# Swapping residues in a nanobody against a DUF1868 protein

The target is a DUF1868 domain-containing protein from Herpotrichiellaceae.

Target sequence, possibly a single domain: MANSSGPTPRQDSPHTDYPVSIGRKFDPDGNVLPFPGNTIICHLSPDHALFRAMLGLYDALGHHKLASLYTLLPPESWHMTVFEGVTDQTREPHVWPADLPLDAPLSRCTDLFKKKLENFGIEGEPPFQMTIVGYDPLIDGIALRAVPATSADETRLRGLRHRLSEVLQLHHPAHDRYSFHISLAYILRRLENQQHQELSDFLEEYRPKLPPHFEMGIPEFCTFEDMFAFNRQFFLGLAPEKT

Starting nanobody, numbered sequentially along the chain: QVQLVESGGGLVQAGGSLRLSCAASGRTDGLKIMGWYRQAPGKQRELVAAILSYDITYYGDFVKGRFTISRGNAKNTVYLQMNSLSVEDTAVYYCAASEKHPGPPKLRNPSKYDYWGQGTQVTVSS

All structures and binding effects here are computed predictions, not laboratory measurements.

## S53K+I56F

Carrying S53K+I56F, the binder is predicted to bind far worse than the starting nanobody, which remains the incumbent. Both positions lie in the binder's CDR2 loop, where S53 hydrogen-bonds to target E76 and I56 rests against target Y58. The variant cannot be placed reliably, so its contacts are unknown. Lysine might seem a natural partner for glutamate, but these larger side chains may not fit.

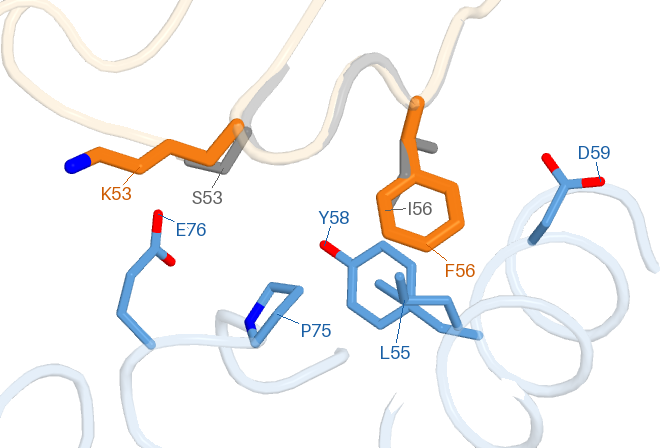
S53K+I56F is overlaid on the starting pose, with old side chains gray, new ones orange, and target residues, including Y58 and E76, blue. Only one of the repeated predictions is pictured each time, with dashes for its possible hydrogen bonds; only those that persist from model to model count as bonds in the text.

## I56F+K112N

The next design makes the swaps I56F+K112N, and predicted binding declines. In the incumbent, I56 touches target Y58, while K112 in CDR3 hydrogen-bonds to target N31. Again, no trustworthy pose emerges. Two losses containing I56F cast suspicion on the bulky ring, although neither isolates it.

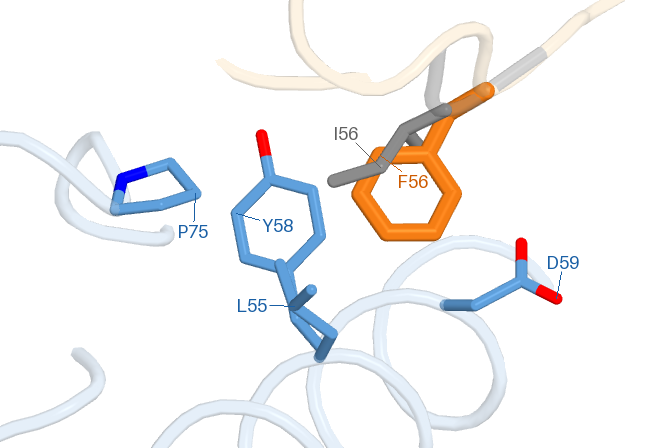
I56F is shown beside target L55, Y58, D59 and P75.

## L52V+I56L+P105D

The L52V+I56L+P105D variant loses predicted affinity. Before the swaps, binder L52 grazes target Y58, I56 leans on that same ring, and P105 in CDR3 meets target A67. The new pose is too uncertain to explain the loss, though placing a charged aspartate against alanine's methyl group could be costly.

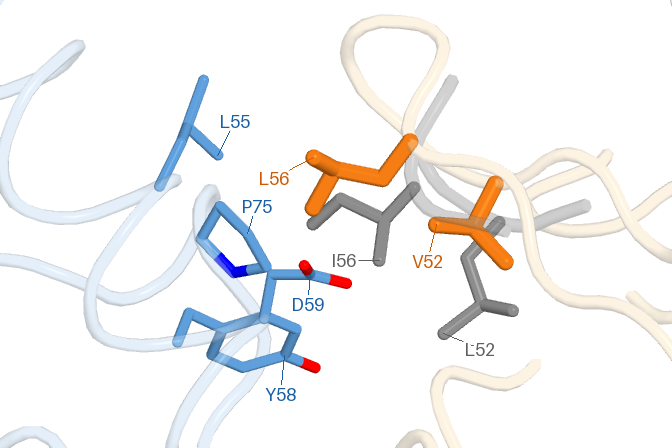
L52V and I56L appear with target L55, Y58 and D59.

## H101Y+K106L

Modelling H101Y+K106L suggests far better binding, and this design becomes the incumbent. In CDR3, H101 lies against target P74 and F228. Tyrosine keeps both contacts, adds target L73, and hydrogen-bonds to target Y58 and the backbone of L72. Its longer reach and its hydroxyl, which can both donate and accept hydrogen bonds, seem well suited to this nonpolar patch with polar partners nearby.

K106L gives up contact with target D29, including a backbone hydrogen bond, while keeping G30 and adding N31. Binder P105 also gains target T71, and binder P104 loses target G62. Tyrosine offers the more obvious explanation, but the swaps arrive together and share the credit.

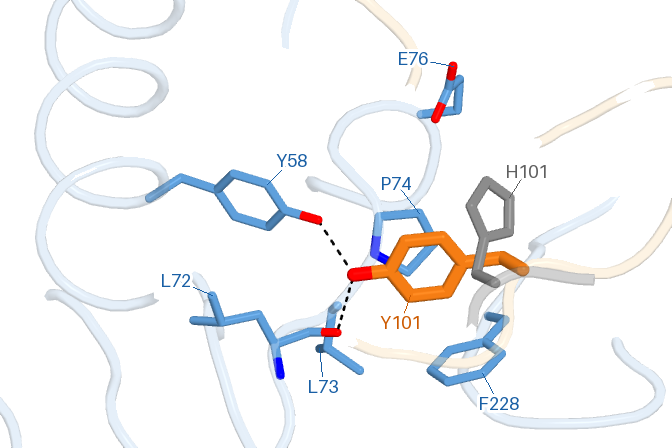
H101Y is shown among target Y58, L72, L73, P74 and F228.

## T57V+G103R

With T57V+G103R, the binder is expected to bind far more weakly than the incumbent. Binder position 57 keeps its backbone hydrogen bond to target H63. G103 only brushes target T71, L72 and F228, whereas the arginine reaches target G30. The pose shifts, and binder Y101 loses both hydrogen bonds and its contact with target L73. Accommodating arginine may pull the loop out of place, at a cost that new contacts from binder P104 and P105 do not repay.

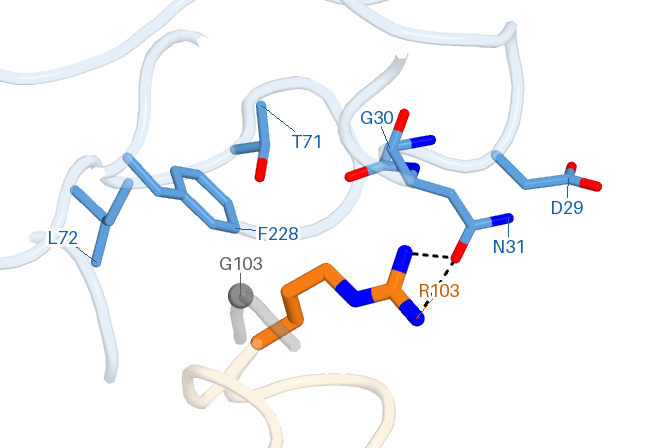
G103R appears with target G30, T71, L72 and F228.

## Y101F+P104F

The swaps Y101F+P104F bring a decline in predicted binding. Without the hydroxyl, binder F101 still meets target P74 and F228 but loses L73 and both hydrogen bonds. F104 keeps proline's contact with target L72 and adds target Y58 and G62. CDR2 gains some contacts and loses others, including the bond from T57 to target H63. The added nonpolar contact apparently cannot replace the lost hydrogen bonds.

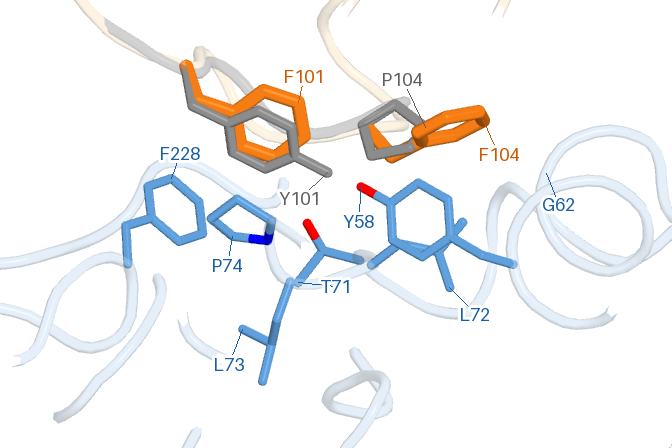
Y101F+P104F is shown with target Y58, G62, L72, P74 and F228.

## Y54T+I56E

The Y54T+I56E variant suffers a large loss of predicted affinity. In the incumbent, Y54 nestles against hydrophobic target residues F51, L55 and P75, and I56 touches target Y58 and D59. No dependable pose is available afterwards. Plausibly, threonine is too small to cover the hydrophobic patch, while glutamate brings a negative charge close to that of target D59.

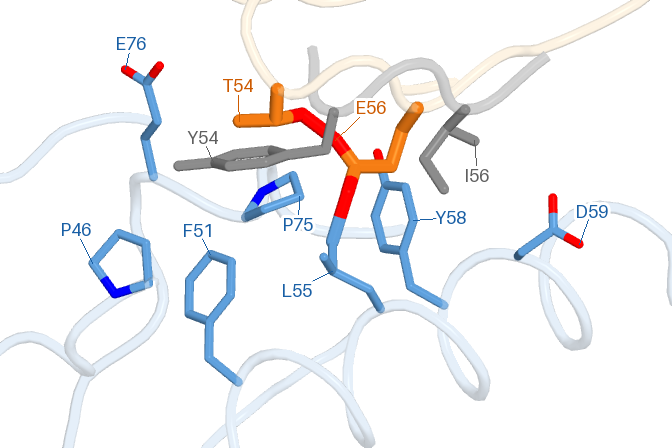
Y54T+I56E appears beside target F51, L55, Y58, D59 and P75.

## Y101F+N109D

Modelling Y101F+N109D suggests poorer binding. Binder position 109 has no persistent target contact before or after, making this a cleaner test of the tyrosine hydroxyl. F101 retains target L73, P74 and F228 but loses both hydrogen bonds, and binder I56 slips off target D59. The hydroxyl probably matters, although an indirect effect of the new charge at 109 remains possible.

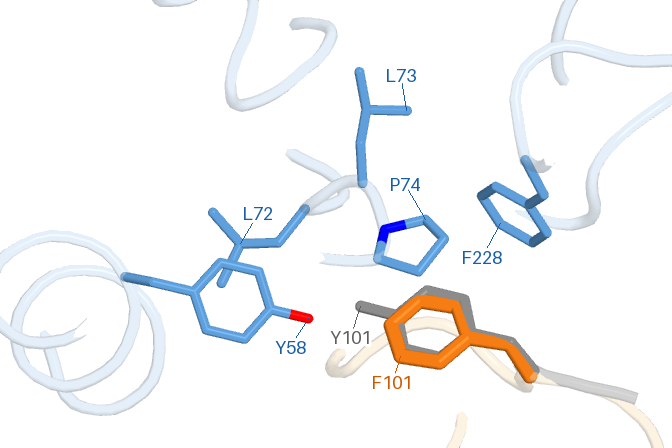
Y101F is shown among target Y58, L72, L73, P74 and F228.

## S53F+P104Y

Carrying S53F+P104Y, the binder falls below the incumbent in predicted binding. Position 53 trades its hydrogen bond to target E76 for ring contacts with target Y58, P74 and P75. Binder Y104 keeps target L72 and adds G62. Meanwhile, binder I56, T57 and Y58 lose their links to target D59, H63 and G62, respectively. The larger rings may make their own contacts by displacing part of CDR2.

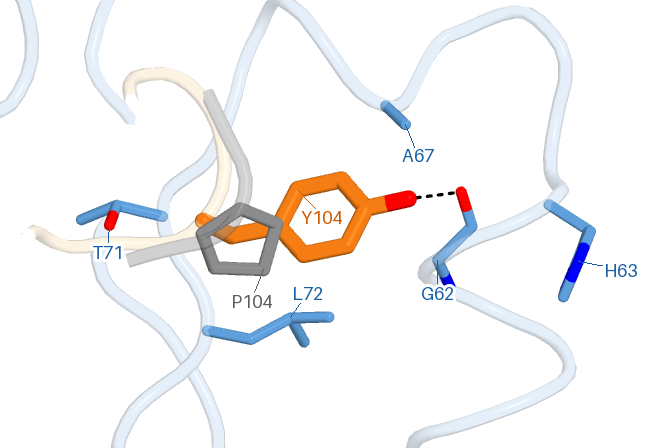
P104Y appears with target G62, H63 and L72.

## G103P+P105I

The binder receives G103P+P105I, and predicted binding improves, so both swaps join the incumbent. Where glycine only skims the surface, P103 settles against target F228. I105 keeps proline's contact with target T71 and extends to S68. Between them, binder P104 gains target Y58 and G62. Proline restricts the backbone and may steady the loop, while isoleucine offers more nonpolar surface. Their separate contributions are unknown.

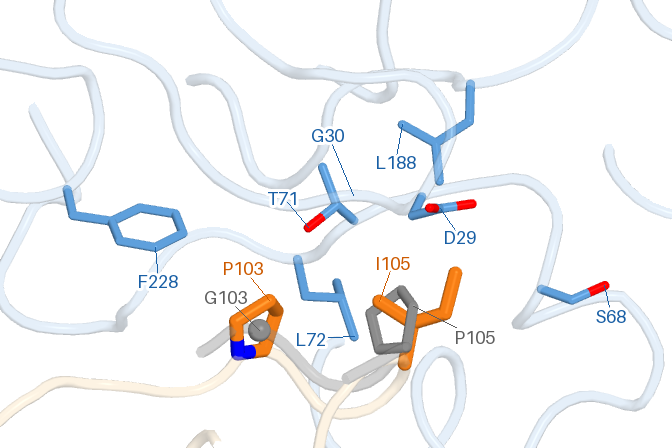
G103P+P105I is shown with target S68, T71, L72 and F228.

## Y101R+I105Y

The Y101R+I105Y variant drops sharply in predicted affinity. R101 forms a salt bridge with target E76 and keeps P74, but loses tyrosine's hydrogen bonds and its contacts with target L72, L73 and F228. Y105 leaves target T71, lies against A67 and S68, and hydrogen-bonds to the D29 backbone. Binder P103, P104 and L106 also lose contacts, though CDR2 gains some. A salt bridge must offset the cost of stripping water from its charges, and here it seems a poor exchange for tyrosine's fit.

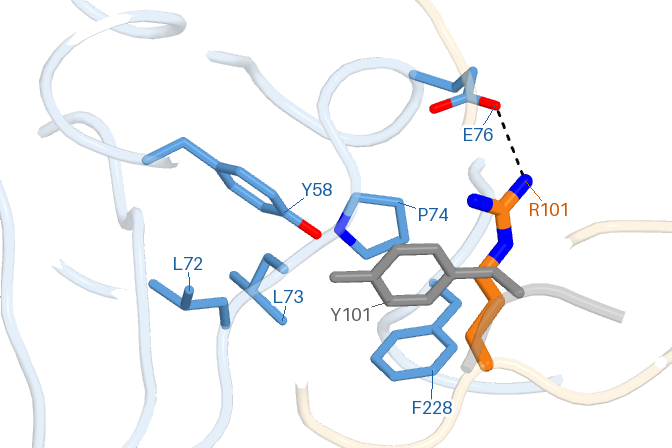
Y101R appears among target Y58, L72, P74, E76 and F228.

## Y58F+E99S+P102I

Modelling Y58F+E99S+P102I suggests better binding, and all three swaps are carried forward. Binder F58 meets target G62 and H63 just as tyrosine does, so this hydroxyl looks dispensable. CDR3 positions 99 and 102 make no lasting target contact in either design. The only added contact is binder L52 settling onto target Y58. The contacts do little to explain the gain, which might reflect loop shape or the removal of a charge.

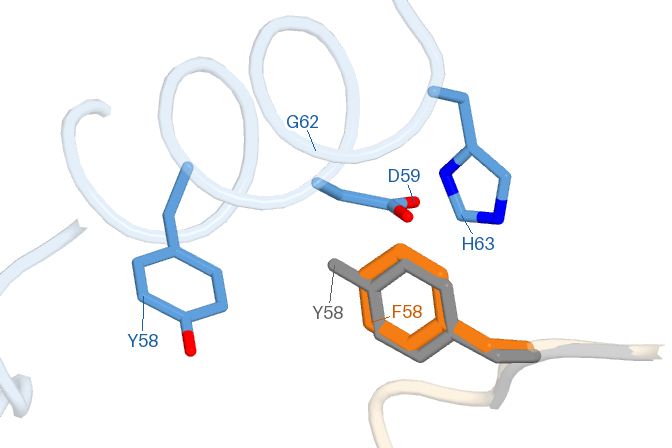
Binder Y58F is shown beside target Y58, D59, G62 and H63.

## P104G+K112F

With P104G+K112F, predicted binding is far weaker than the incumbent's. P104 rests against target Y58, G62 and L72, whereas glycine scarcely reaches L72. F112 cannot reproduce lysine's hydrogen bond to target N31 and only grazes it. CDR2 contacts also rearrange, and T57 loses its bond to target H63. Lost contacts and a floppier CDR3 could both contribute.

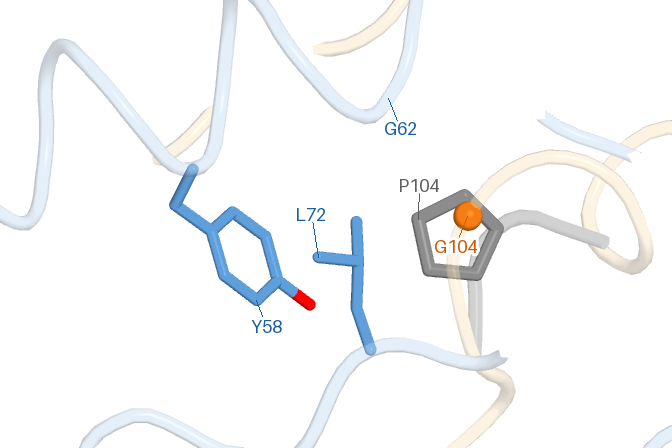
P104G appears with target Y58, G62 and L72.

## T57S+P104L+I105Q

The swaps T57S+P104L+I105Q produce a steep decline in predicted binding. Binder position 57 loses its backbone hydrogen bond to target H63. L104 keeps target G62 and L72 but loses target Y58, while Q105 gains a hydrogen bond to target T71 and gives up S68. Binder L52 and I56 also shed contacts. The new hydrogen bond apparently cannot compensate for a looser fit across both loops.

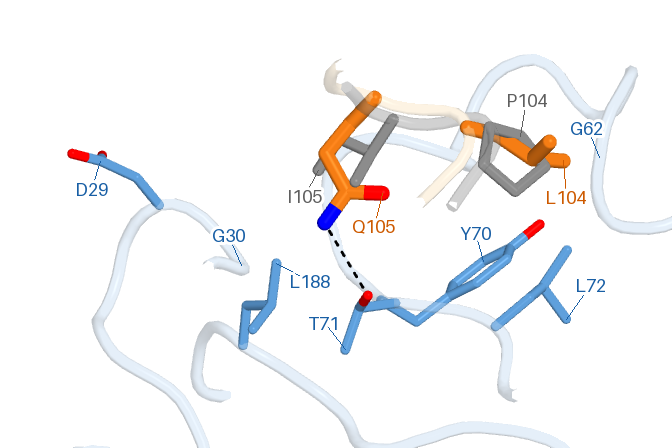
P104L and I105Q are shown with target G62, T71 and L72.

## The resulting nanobody

The best design overall carries Y58F+E99S+H101Y+P102I+G103P+P105I+K106L. It has a confidently modelled interface and is predicted to bind far better than the starting nanobody.

Final sequence: QVQLVESGGGLVQAGGSLRLSCAASGRTDGLKIMGWYRQAPGKQRELVAAILSYDITFYGDFVKGRFTISRGNAKNTVYLQMNSLSVEDTAVYYCAASSKYIPPILLRNPSKYDYWGQGTQVTVSS

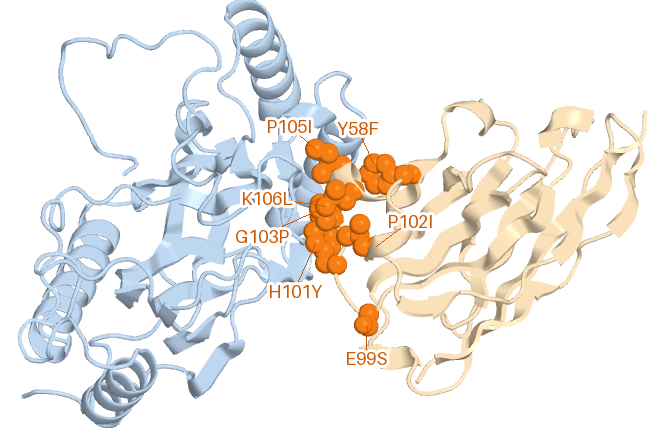
The whole complex shows the target in pale blue and the binder in pale orange, with side chains changed from the start as orange spheres.

## What this target wants from a binder

In CDR3, the predictions favor tyrosine at 101, with its ring against target L73, P74 and F228 and hydrogen bonds to target Y58 and the L72 backbone. They also favor a nonpolar stretch beyond it: prolines at 103 and 104, isoleucine at 105 and leucine at 106. Binder K112 supplies a hydrogen bond to target N31.

In CDR2, the favored arrangement has a small polar S53 facing target E76, an aromatic Y54 on the hydrophobic patch, and an aliphatic I56 against target Y58. Binder T57 keeps its backbone bond to target H63, beside an aromatic ring at binder position 58.

The predictions disfavor designs that remove the hydroxyl at 101, replace P104, enlarge position 53, or put charge at 56, 101, 103 or 105. These preferences are inferred from combined swaps, but a pattern recurs: new contacts tend not to help when the existing hydrogen bonds and close fit are lost along the way.